The target is a bacterial RAMA domain-containing protein.

Target sequence: MAKKSKKFDLTHLVHAGYVKEGQPLYFVSDPSKTCVVTKHPSGEYKVSTDGKQLVTVHAFAQTCLGTEPPDHASKWLRTAENKTLYELWHAEEEESLAA

Starting antibody Fv, numbered sequentially along its heavy (H:) and light (L:) chains: VH: QVQLVQSGAEVKKPGASVKVSCKAFGYTFTEYAIHWVRQAPGQGLEWVGWIFPKNGLTKYAQKFQGRVTMTRDTSISTAYMELSRLRSDDTAVYYCARLLPGTTYNALAVWGQGTMVTVSS VL: DIQMTQSPSSVSASVGDRVTIACRASQDVSKYLNWYQQRPGKAPQLLIYAASKLQSGVPSRFSGSGSGTDFTLTINSLQPEDFATYYCQQGLYEPFTFGGGTKLEIK

A model of the two together, with the target as the first chain:
């Protein structure tokens, strides 16, 4: 039986309704650096800038930063509503634990 | 040449609002965020926020949340910052600025000339 | 918010001197540290970005160093046009924050 994950999982955030396929995400300190939540053929969700090559949230954050992300990579992408993936992940964890 | 040109000085009373403009020249306005930074007389620099002209996204420093509104008009390559419910401690020079392109360090490479806003009774 | 502390707040020096200005961040900002020069009545101008990279047009007598929390701006062989106020700024975490400034005055 699958247990609730304590690790960041973009696919789970999509399934839980915190982000959706086709949703743009923005690098937190430079909104010109944008990616789109995209379904991989495996059924997982990743991000893409061109609709063809899919990369992890970590890989995209690393590209935007030009170096290994300090802190967790999910802190470096945000929604149009100014919520980081880190904030969404922890909000999801709080709701899951309360259920 | 890349240039940001701001509107002229303003004198306001407490409780009023002010709207400062920043017109961009020499680059594609929609591709870079415009940052706003202020400086009270004899004081240091304080970041107010940014607007991304392509889609109107904004981010404000918490201190200004609820009092500042940043907008833009892409047809004239102009960004605006409006500050409401002015207080005497809002007296400052307000700058618009644009990031250094091609890097990730959020350095402000191009600055407007500044707009002095004086709030006094 | 990340606090940026500059020291000294002012320094008096003579043309030809070497001056060192310190900047400390309250949290690790990696190399995301930028330096600005502001002459009286003028807008700030970008001097150094990424802790140590000179902006185009900046004389080589300016140099920057540091990473993490402790950063230094050095001006070798001070010139008359260098008497200004200098600000550090961290560019890693919003809100972007500036040091309180260091005013460089002629002795």
């Amino acid at each position: 039986m699958a247990k609730k994950s304590k690790k960041f999982d973009l696919t789970h955030l999509v399934h839980a309704g915190y982000v959706k396929e086709g949703q743009p995400l923005y690098f937190v300190s430079d909104p010109s650096k944008t990616c789109v939540v995209t379904k991989h053929p495996s059924g997982e969700y990743k991000v893409s800038t061109d609709g063809k090559q899919l990369v992890t949230v970590h890989a995209f954050a690393q590209t935007c930063l030009g170096t290994e992300p300090p802190d967790h990579a999910s802190k470096w992408l945000r929604t149009a509503e100014n919520k980081t993936l880190y904030e969404l992940w922890h909000a999801e964890e709080e709701e899951s634990l309360a259920a | 040449q890349v240039q940001l040109v701001q509107s002229g000085a303003e004198v306001k009373k407490p409780g009023a609002s002010v709207k400062v403009s920043c017109k961009a020249f020499g680059y594609t306005f929609t591709e870079y965020a415009i940052h706003w930074v202020r400086q009270a007389p004899g004081q240091g620099l304080e970041w107010v926020g940014w607007i991304f002209p392509k889609n109107g996204l904004t981010k404000y420093a918490q201190k200004f949340q609820g009092r500042v509104t940043m907008t833009r008009d892409t047809s004239i390559s102009t960004a605006y910052m409006e500050l409401s419910r002015l207080r005497s401690d809002d007296t400052a020079v307000y700058y618009c600025a644009r990031l250094l392109p091609g890097t990730t360090y959020n350095a402000l490479a191009v600055w407007g000339q500044g707009t002095m806003v004086t709030v006094s009774s | 918010d990340i606090q940026m502390t500059q020291s000294p707040s002012s320094v008096s020096a003579s043309v030809g001197d070497r001056v060192t200005i310190a900047c400390r961040a309250s949290q690790d900002v990696s190399k995301y540290l930028n330096w600005y020069q502001q002459r009286p009545g003028k807008a700030p101008q970008l001097l150094i970005y990424a802790a140590s990279k000179l902006q185009s047009g900046v004389p080589s007598r300016f140099s920057g160093s540091g990473s993490g929390t402790d950063f230094t701006l050095t001006i070798n062989s001070l010139q008359p046009e260098d008497f200004a106020t200098y600000y550090c700024q961290q560019g890693l975490y919003e809100p972007f924050t500036f040091g309180g400034g260091t005013k460089l005055e002629i002795k």

Every structure and binding outcome here is a prediction, with no measurement behind it.

We begin with H:N55->Y in CDR-H2, where the asparagine just grazes target Y26. The predicted effect is strongly negative. The antibody can no longer be placed reliably on the target, so we can only infer that a large aromatic ring is hard to accommodate here.

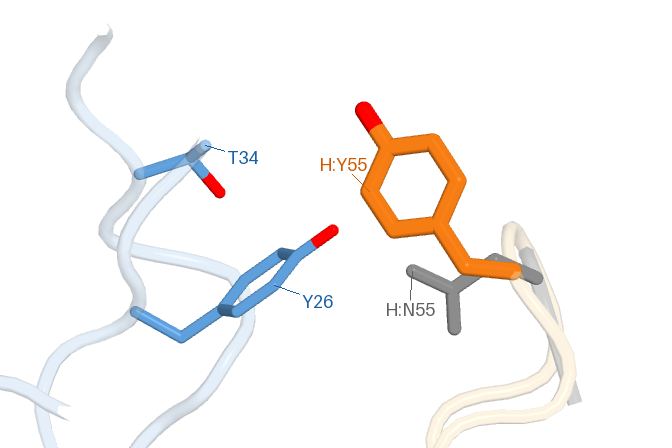
H:N55->Y near target Y26 and T34, with the old side chain gray, the new one orange and target residues blue. Dashes in these pictures mark polar contacts in a single prediction; the text counts only contacts that most of the models share.

In CDR-L3, L:Y93->F removes the hydroxyl from a tyrosine that hydrogen-bonds to target D71 and rests against W76. Predicted affinity decreases sharply, and no trustworthy complex emerges. Phenylalanine cannot donate that hydrogen bond, which may contribute, though it need not explain the whole loss.

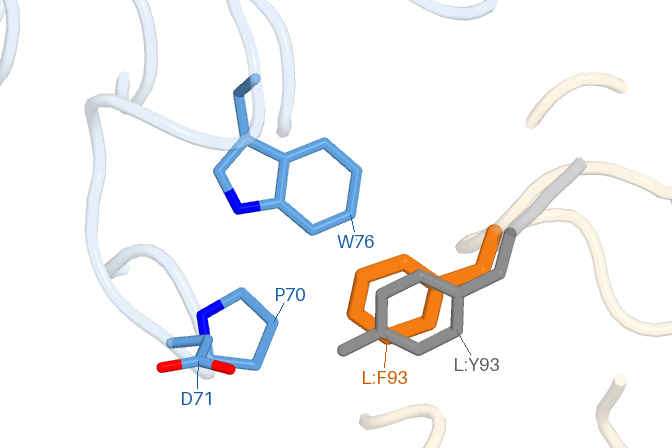
L:Y93->F beside target P70, D71 and W76.

Next we pair H:F52->N with H:L57->F in CDR-H2. The original phenylalanine lies against target P31 and S32, and the leucine against Y26 and A80. The calculation strongly disfavors this variant and leaves its binding mode uncertain. Taking a ring away from the target proline could hurt, as could adding bulk at H:57, and we cannot separate the two.

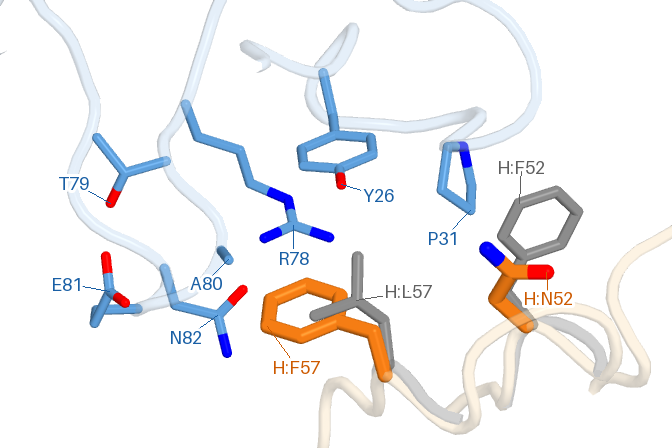
H:F52->N and H:L57->F overlaid on the parent's pose, near target Y26, P31 and A80.

Now consider H:N106->D in CDR-H3 with L:L92->I in CDR-L3. The asparagine hydrogen-bonds to target S29, while the leucine touches P70 and W76. The result is a large predicted loss, with no dependable structure to inspect. The new carboxylate might repel target D30, or the branching of isoleucine might fit poorly.

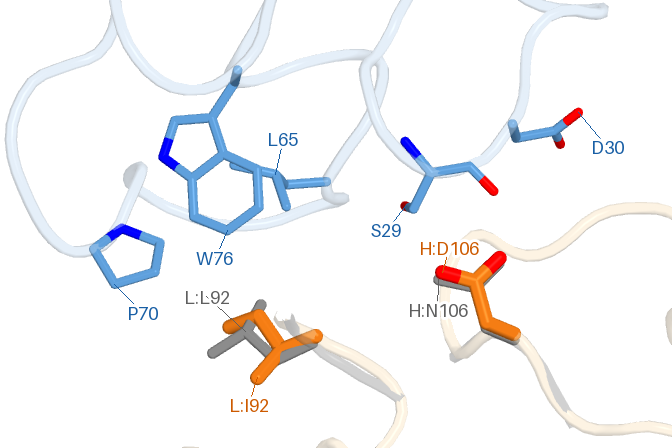
H:N106->D and L:L92->I superimposed on the parent's pose, with target S29, D30, P70 and W76.

L:L92->F replaces that same leucine, on target P70 and W76, with an aromatic ring. Predicted affinity is essentially unchanged, and we keep the parent sequence. The ring retains both contacts and reaches target L65, but L:Y93 loses its hydrogen bond to target D71. Extra packing may offset that loss, or the bond may matter less than L:Y93->F suggests.

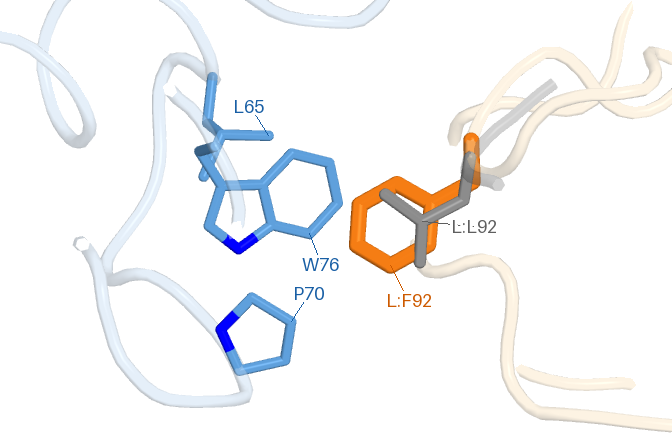
L:L92->F among target L65, P70 and W76.

Back in CDR-H2, we combine H:W50->E and H:L57->Y. The tryptophan contacts target P31 and R78, and the leucine Y26 and A80. This is a far poorer predicted binder, without a credible docked arrangement. Glutamate could in principle pair with target R78, but it probably cannot replace the broad packing surface of tryptophan. Either mutation could be responsible.

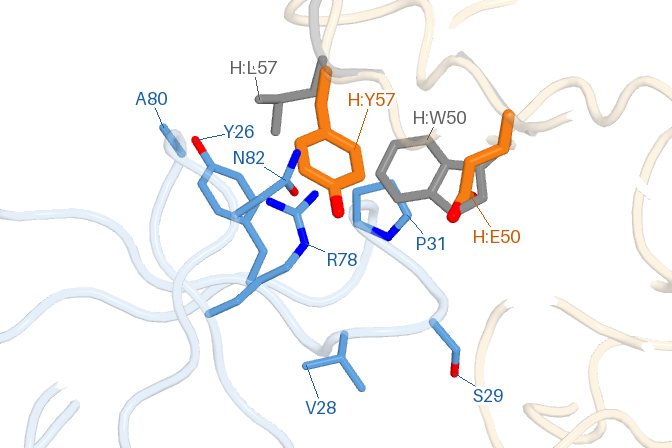
H:W50->E and H:L57->Y laid onto the parent's pose, near target Y26, P31, R78 and A80.

What about H:L57->Y alone, changing only the leucine against target Y26 and A80? The predicted loss is again large, and the pose again unresolved. This mutation is therefore damaging by itself, perhaps because the site is too tight for tyrosine. The separate cost of changing H:W50 remains unknown.

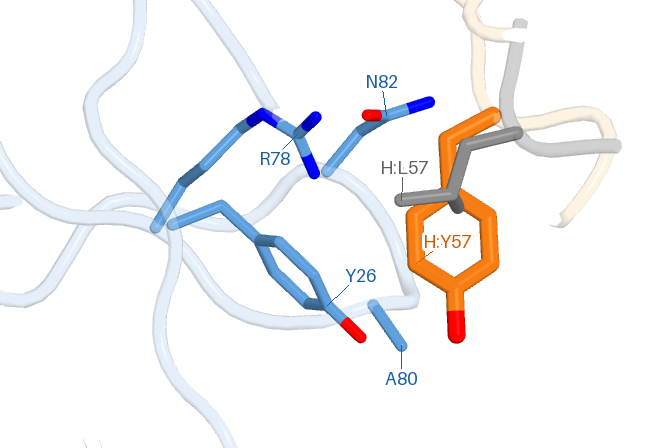
H:L57->Y with target Y26, R78, A80 and N82.

With H:N55->I, we return to the asparagine that brushes target Y26. The predicted effect is neutral, so the parent sequence stays. Isoleucine and H:F52 both settle against target Y26, and H:L99 meets D30. However, H:L57 lets go of target Y26 and A80, and H:K59 approaches the similarly charged target R78. These changes plausibly cancel.

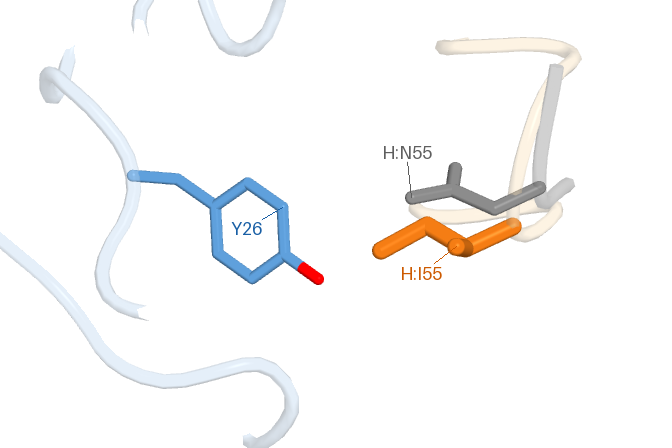
H:N55->I next to target Y26.

In CDR-H3, H:T104->H replaces a threonine that touches target C64 and L65 and hydrogen-bonds to the L65 backbone. Predicted affinity increases, and this variant becomes the parent sequence. Histidine bonds to the backbone of target C64 instead and spreads across C64, L65 and G66. Nearby, H:L99 picks up target D30, and H:T103 gains a backbone hydrogen bond to target K33. The imidazole probably suits this stretch because it covers more surface while still offering the backbone a polar partner.

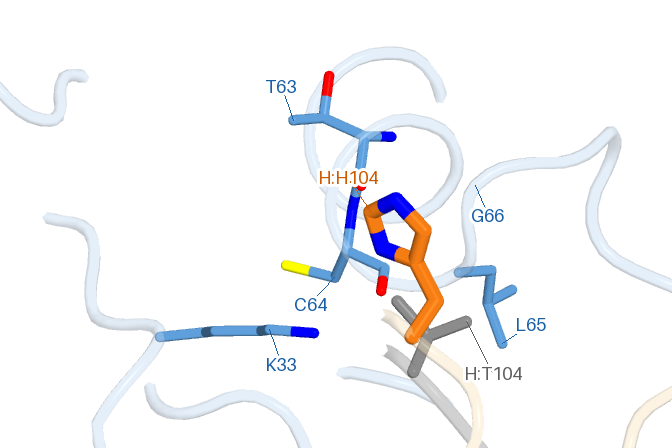
H:T104->H alongside target K33, C64, L65 and G66.

H:L57->I exchanges the leucine on target Y26 and A80 for its isomer. The calculation disfavors it. Isoleucine touches the same residues, so the contacts do not explain the loss, though branching closer to the backbone may make the fit less comfortable.

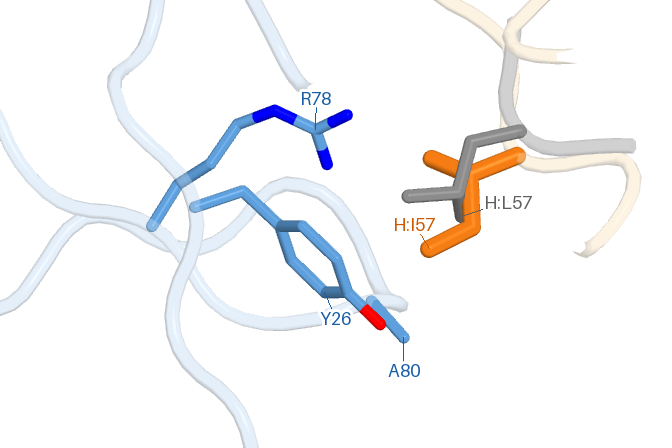
H:L57->I facing target Y26, R78 and A80.

The next variant joins H:A33->Y in CDR-H1 with H:F52->E. Both original residues sit against target P31, and the phenylalanine also meets S32. Predicted affinity decreases steeply, and the model offers no convincing placement. Tyrosine may crowd the proline, while glutamate would put a charge where a nonpolar face seems useful. Neither mutation is tested alone.

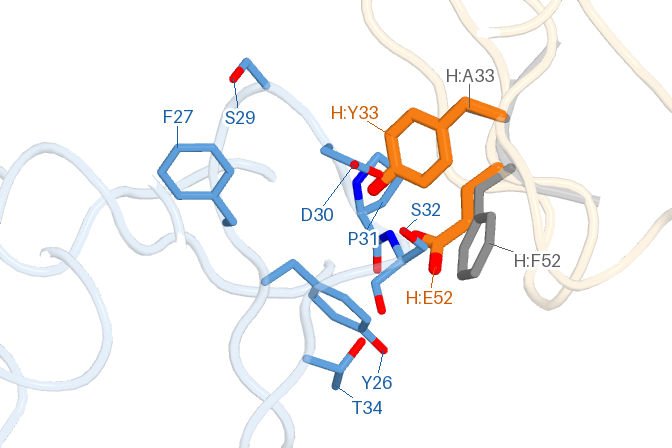
H:A33->Y and H:F52->E overlaid on the parent's pose, around target D30, P31 and S32.

Over in CDR-L1, L:Y32->F alters a tyrosine that leans on target L65 and hydrogen-bonds to its backbone. We get a predicted gain, and the mutation joins H:T104->H in the parent sequence. Phenylalanine gives up the hydrogen bond, keeps target L65 and adds T67. Perhaps the hydroxyl's bond does not repay the cost of shedding water, and the plain ring can settle more closely. Notice that the same substitution has the opposite predicted effect at L:93.

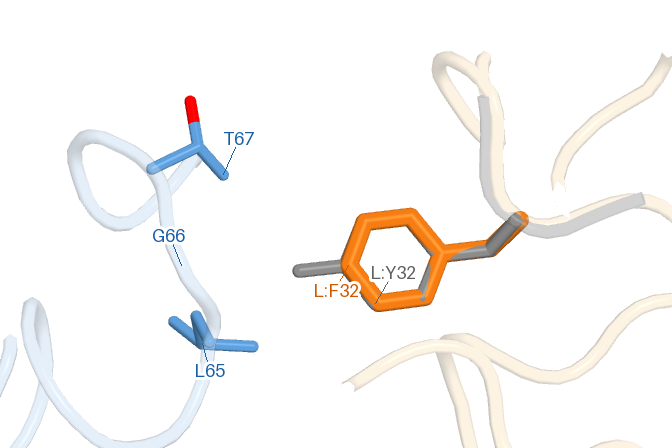
L:Y32->F beside target L65, G66 and T67.

Now H:L57->I comes with H:L99->K in CDR-H3. In the current parent, H:L57 touches target Y26, R78 and A80, and H:L99 touches D30. The predicted effect is strongly negative. Lysine forms a salt bridge with target D30, but also sits near the positive K33. Isoleucine loses target R78, which H:W50 picks up, and L:E94 loses target S29. Since H:L57->I is already disfavored alone, we cannot blame lysine for everything, but repulsion and desolvation may outweigh its salt bridge.

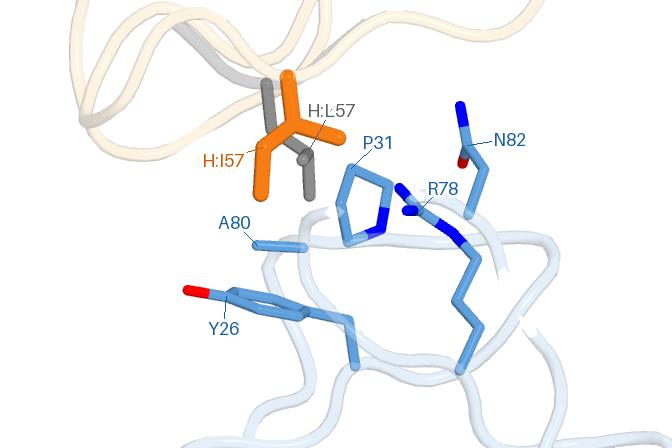
H:L57->I with target Y26, P31, R78 and A80.

We then take H:T58->I in CDR-H2 together with L:E94->P in CDR-L3. The threonine makes a backbone hydrogen bond to target R78, and the glutamate rests on S29. This pair is favored by the calculation, and both enter the parent sequence. Each new residue preserves the old contact, while L:L92 gains a backbone hydrogen bond to target S29 and H:N106 loses its own bond to that serine. Proline may steady the loop in a useful shape, but the credit belongs to the pair.

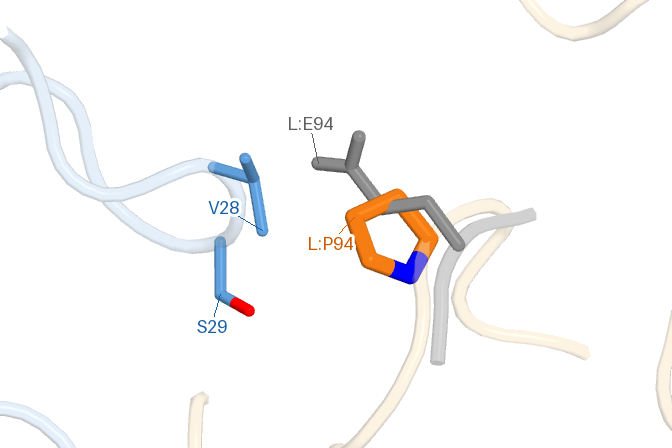
L:E94->P near target V28 and S29.

H:H104->D and L:P94->T change the histidine that bonds to the target C64 backbone and covers L65 and G66, and the proline that touches S29. The variant is a much poorer predicted binder. Aspartate holds no lasting contact, and threonine only skims target V28. H:G102 gains a backbone hydrogen bond to target K33, and H:T103 reaches L65, but these apparently cannot make up for the contacts given up.

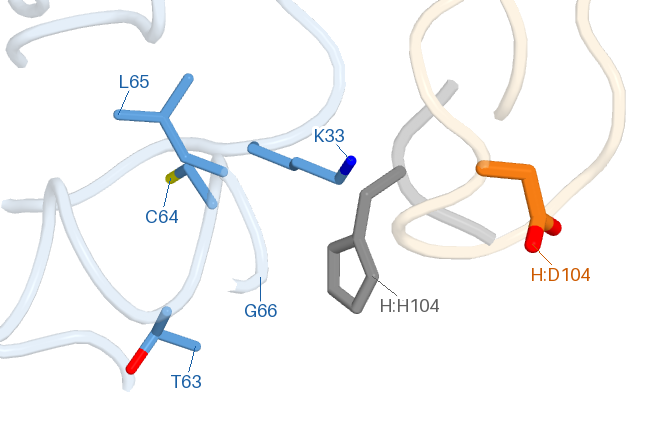
H:H104->D with target K33, C64, L65 and G66.

H:L99->V shortens the leucine lying against target D30. Here predicted affinity decreases. Valine makes no consistent contact with the target, so it is probably too short to span the gap.

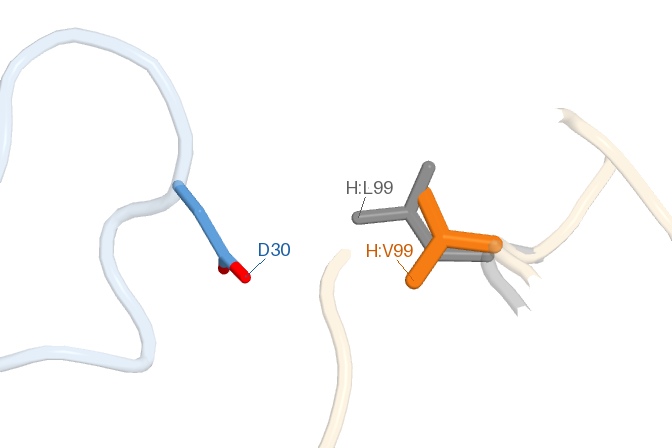
H:L99->V opposite target D30.

Take H:N106->K with L:F32->W. The asparagine now only brushes target S29 and D30, and the phenylalanine sits on L65 and T67. A large predicted loss follows. Lysine presses against target S29 and D30, tryptophan keeps L65 and T67, and H:L57 gains R78, so the contacts offer no clear explanation. Burying a charge or fitting a larger ring may carry a cost.

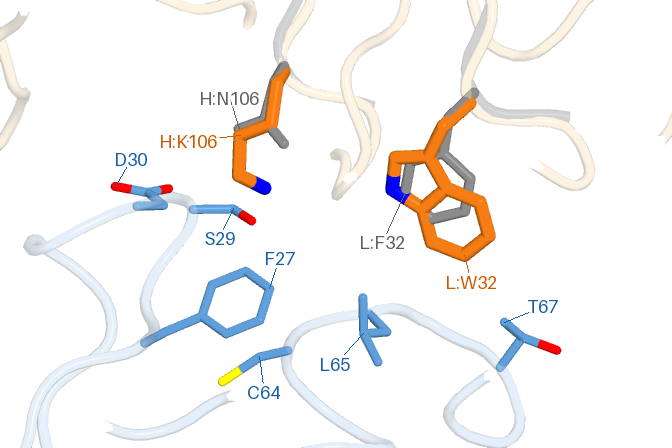
H:N106->K and L:F32->W among target S29, D30, L65 and T67.

The best design overall carries H:T58->I, H:T104->H, L:Y32->F and L:E94->P. It is a far better predicted binder than the starting antibody, and its interface is modelled with confidence.

Its sequence is: VH: QVQLVQSGAEVKKPGASVKVSCKAFGYTFTEYAIHWVRQAPGQGLEWVGWIFPKNGLIKYAQKFQGRVTMTRDTSISTAYMELSRLRSDDTAVYYCARLLPGTHYNALAVWGQGTMVTVSS VL: DIQMTQSPSSVSASVGDRVTIACRASQDVSKFLNWYQQRPGKAPQLLIYAASKLQSGVPSRFSGSGSGTDFTLTINSLQPEDFATYYCQQGLYPPFTFGGGTKLEIK

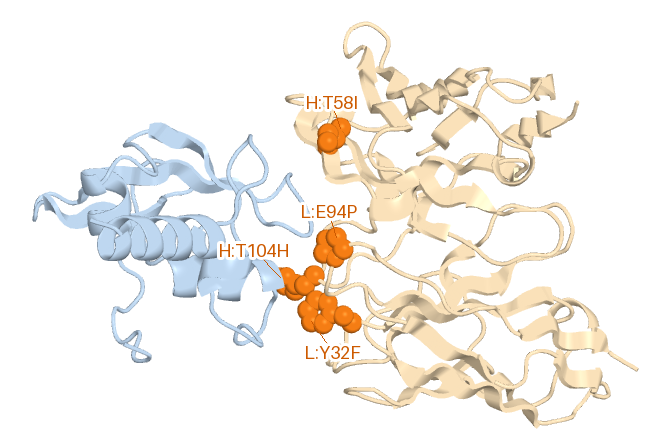
The whole final complex, with the target pale blue, the binder pale orange and side chains that differ from the start as orange spheres.

So what does this target want from a binder? Along target C64 to T67, the predictions favor rings of moderate size: histidine at H:104, which both packs and bonds to the backbone, and phenylalanine at L:32. Each gives a predicted gain as a single mutation.

Around target P31, the favored design keeps a small H:A33 beside the aromatic H:W50 and H:F52, although these are only changed in pairs. Against target Y26 and A80, the calculation prefers leucine at H:57, with H:N55 hydrogen-bonding to Y26. It also prefers leucine at H:99, long enough to reach target D30 without adding a charge.

In CDR-L3, the predictions favor tyrosine at L:93 for target D71 and W76, and accept leucine or phenylalanine at L:92. L:P94 and L:F96 lie against target S29, with the proline favored in combination with H:I58, which keeps a backbone hydrogen bond to target R78.

The predictions argue against tyrosine at H:55 or H:57, isoleucine at H:57, valine at H:99 and removal of the L:Y93 hydroxyl. Every variant that introduces an aspartate, glutamate or lysine is also strongly disfavored, though each carries a second mutation. On this surface, the calculation favors closely fitting, largely uncharged side chains with a few well-placed hydrogen bonds.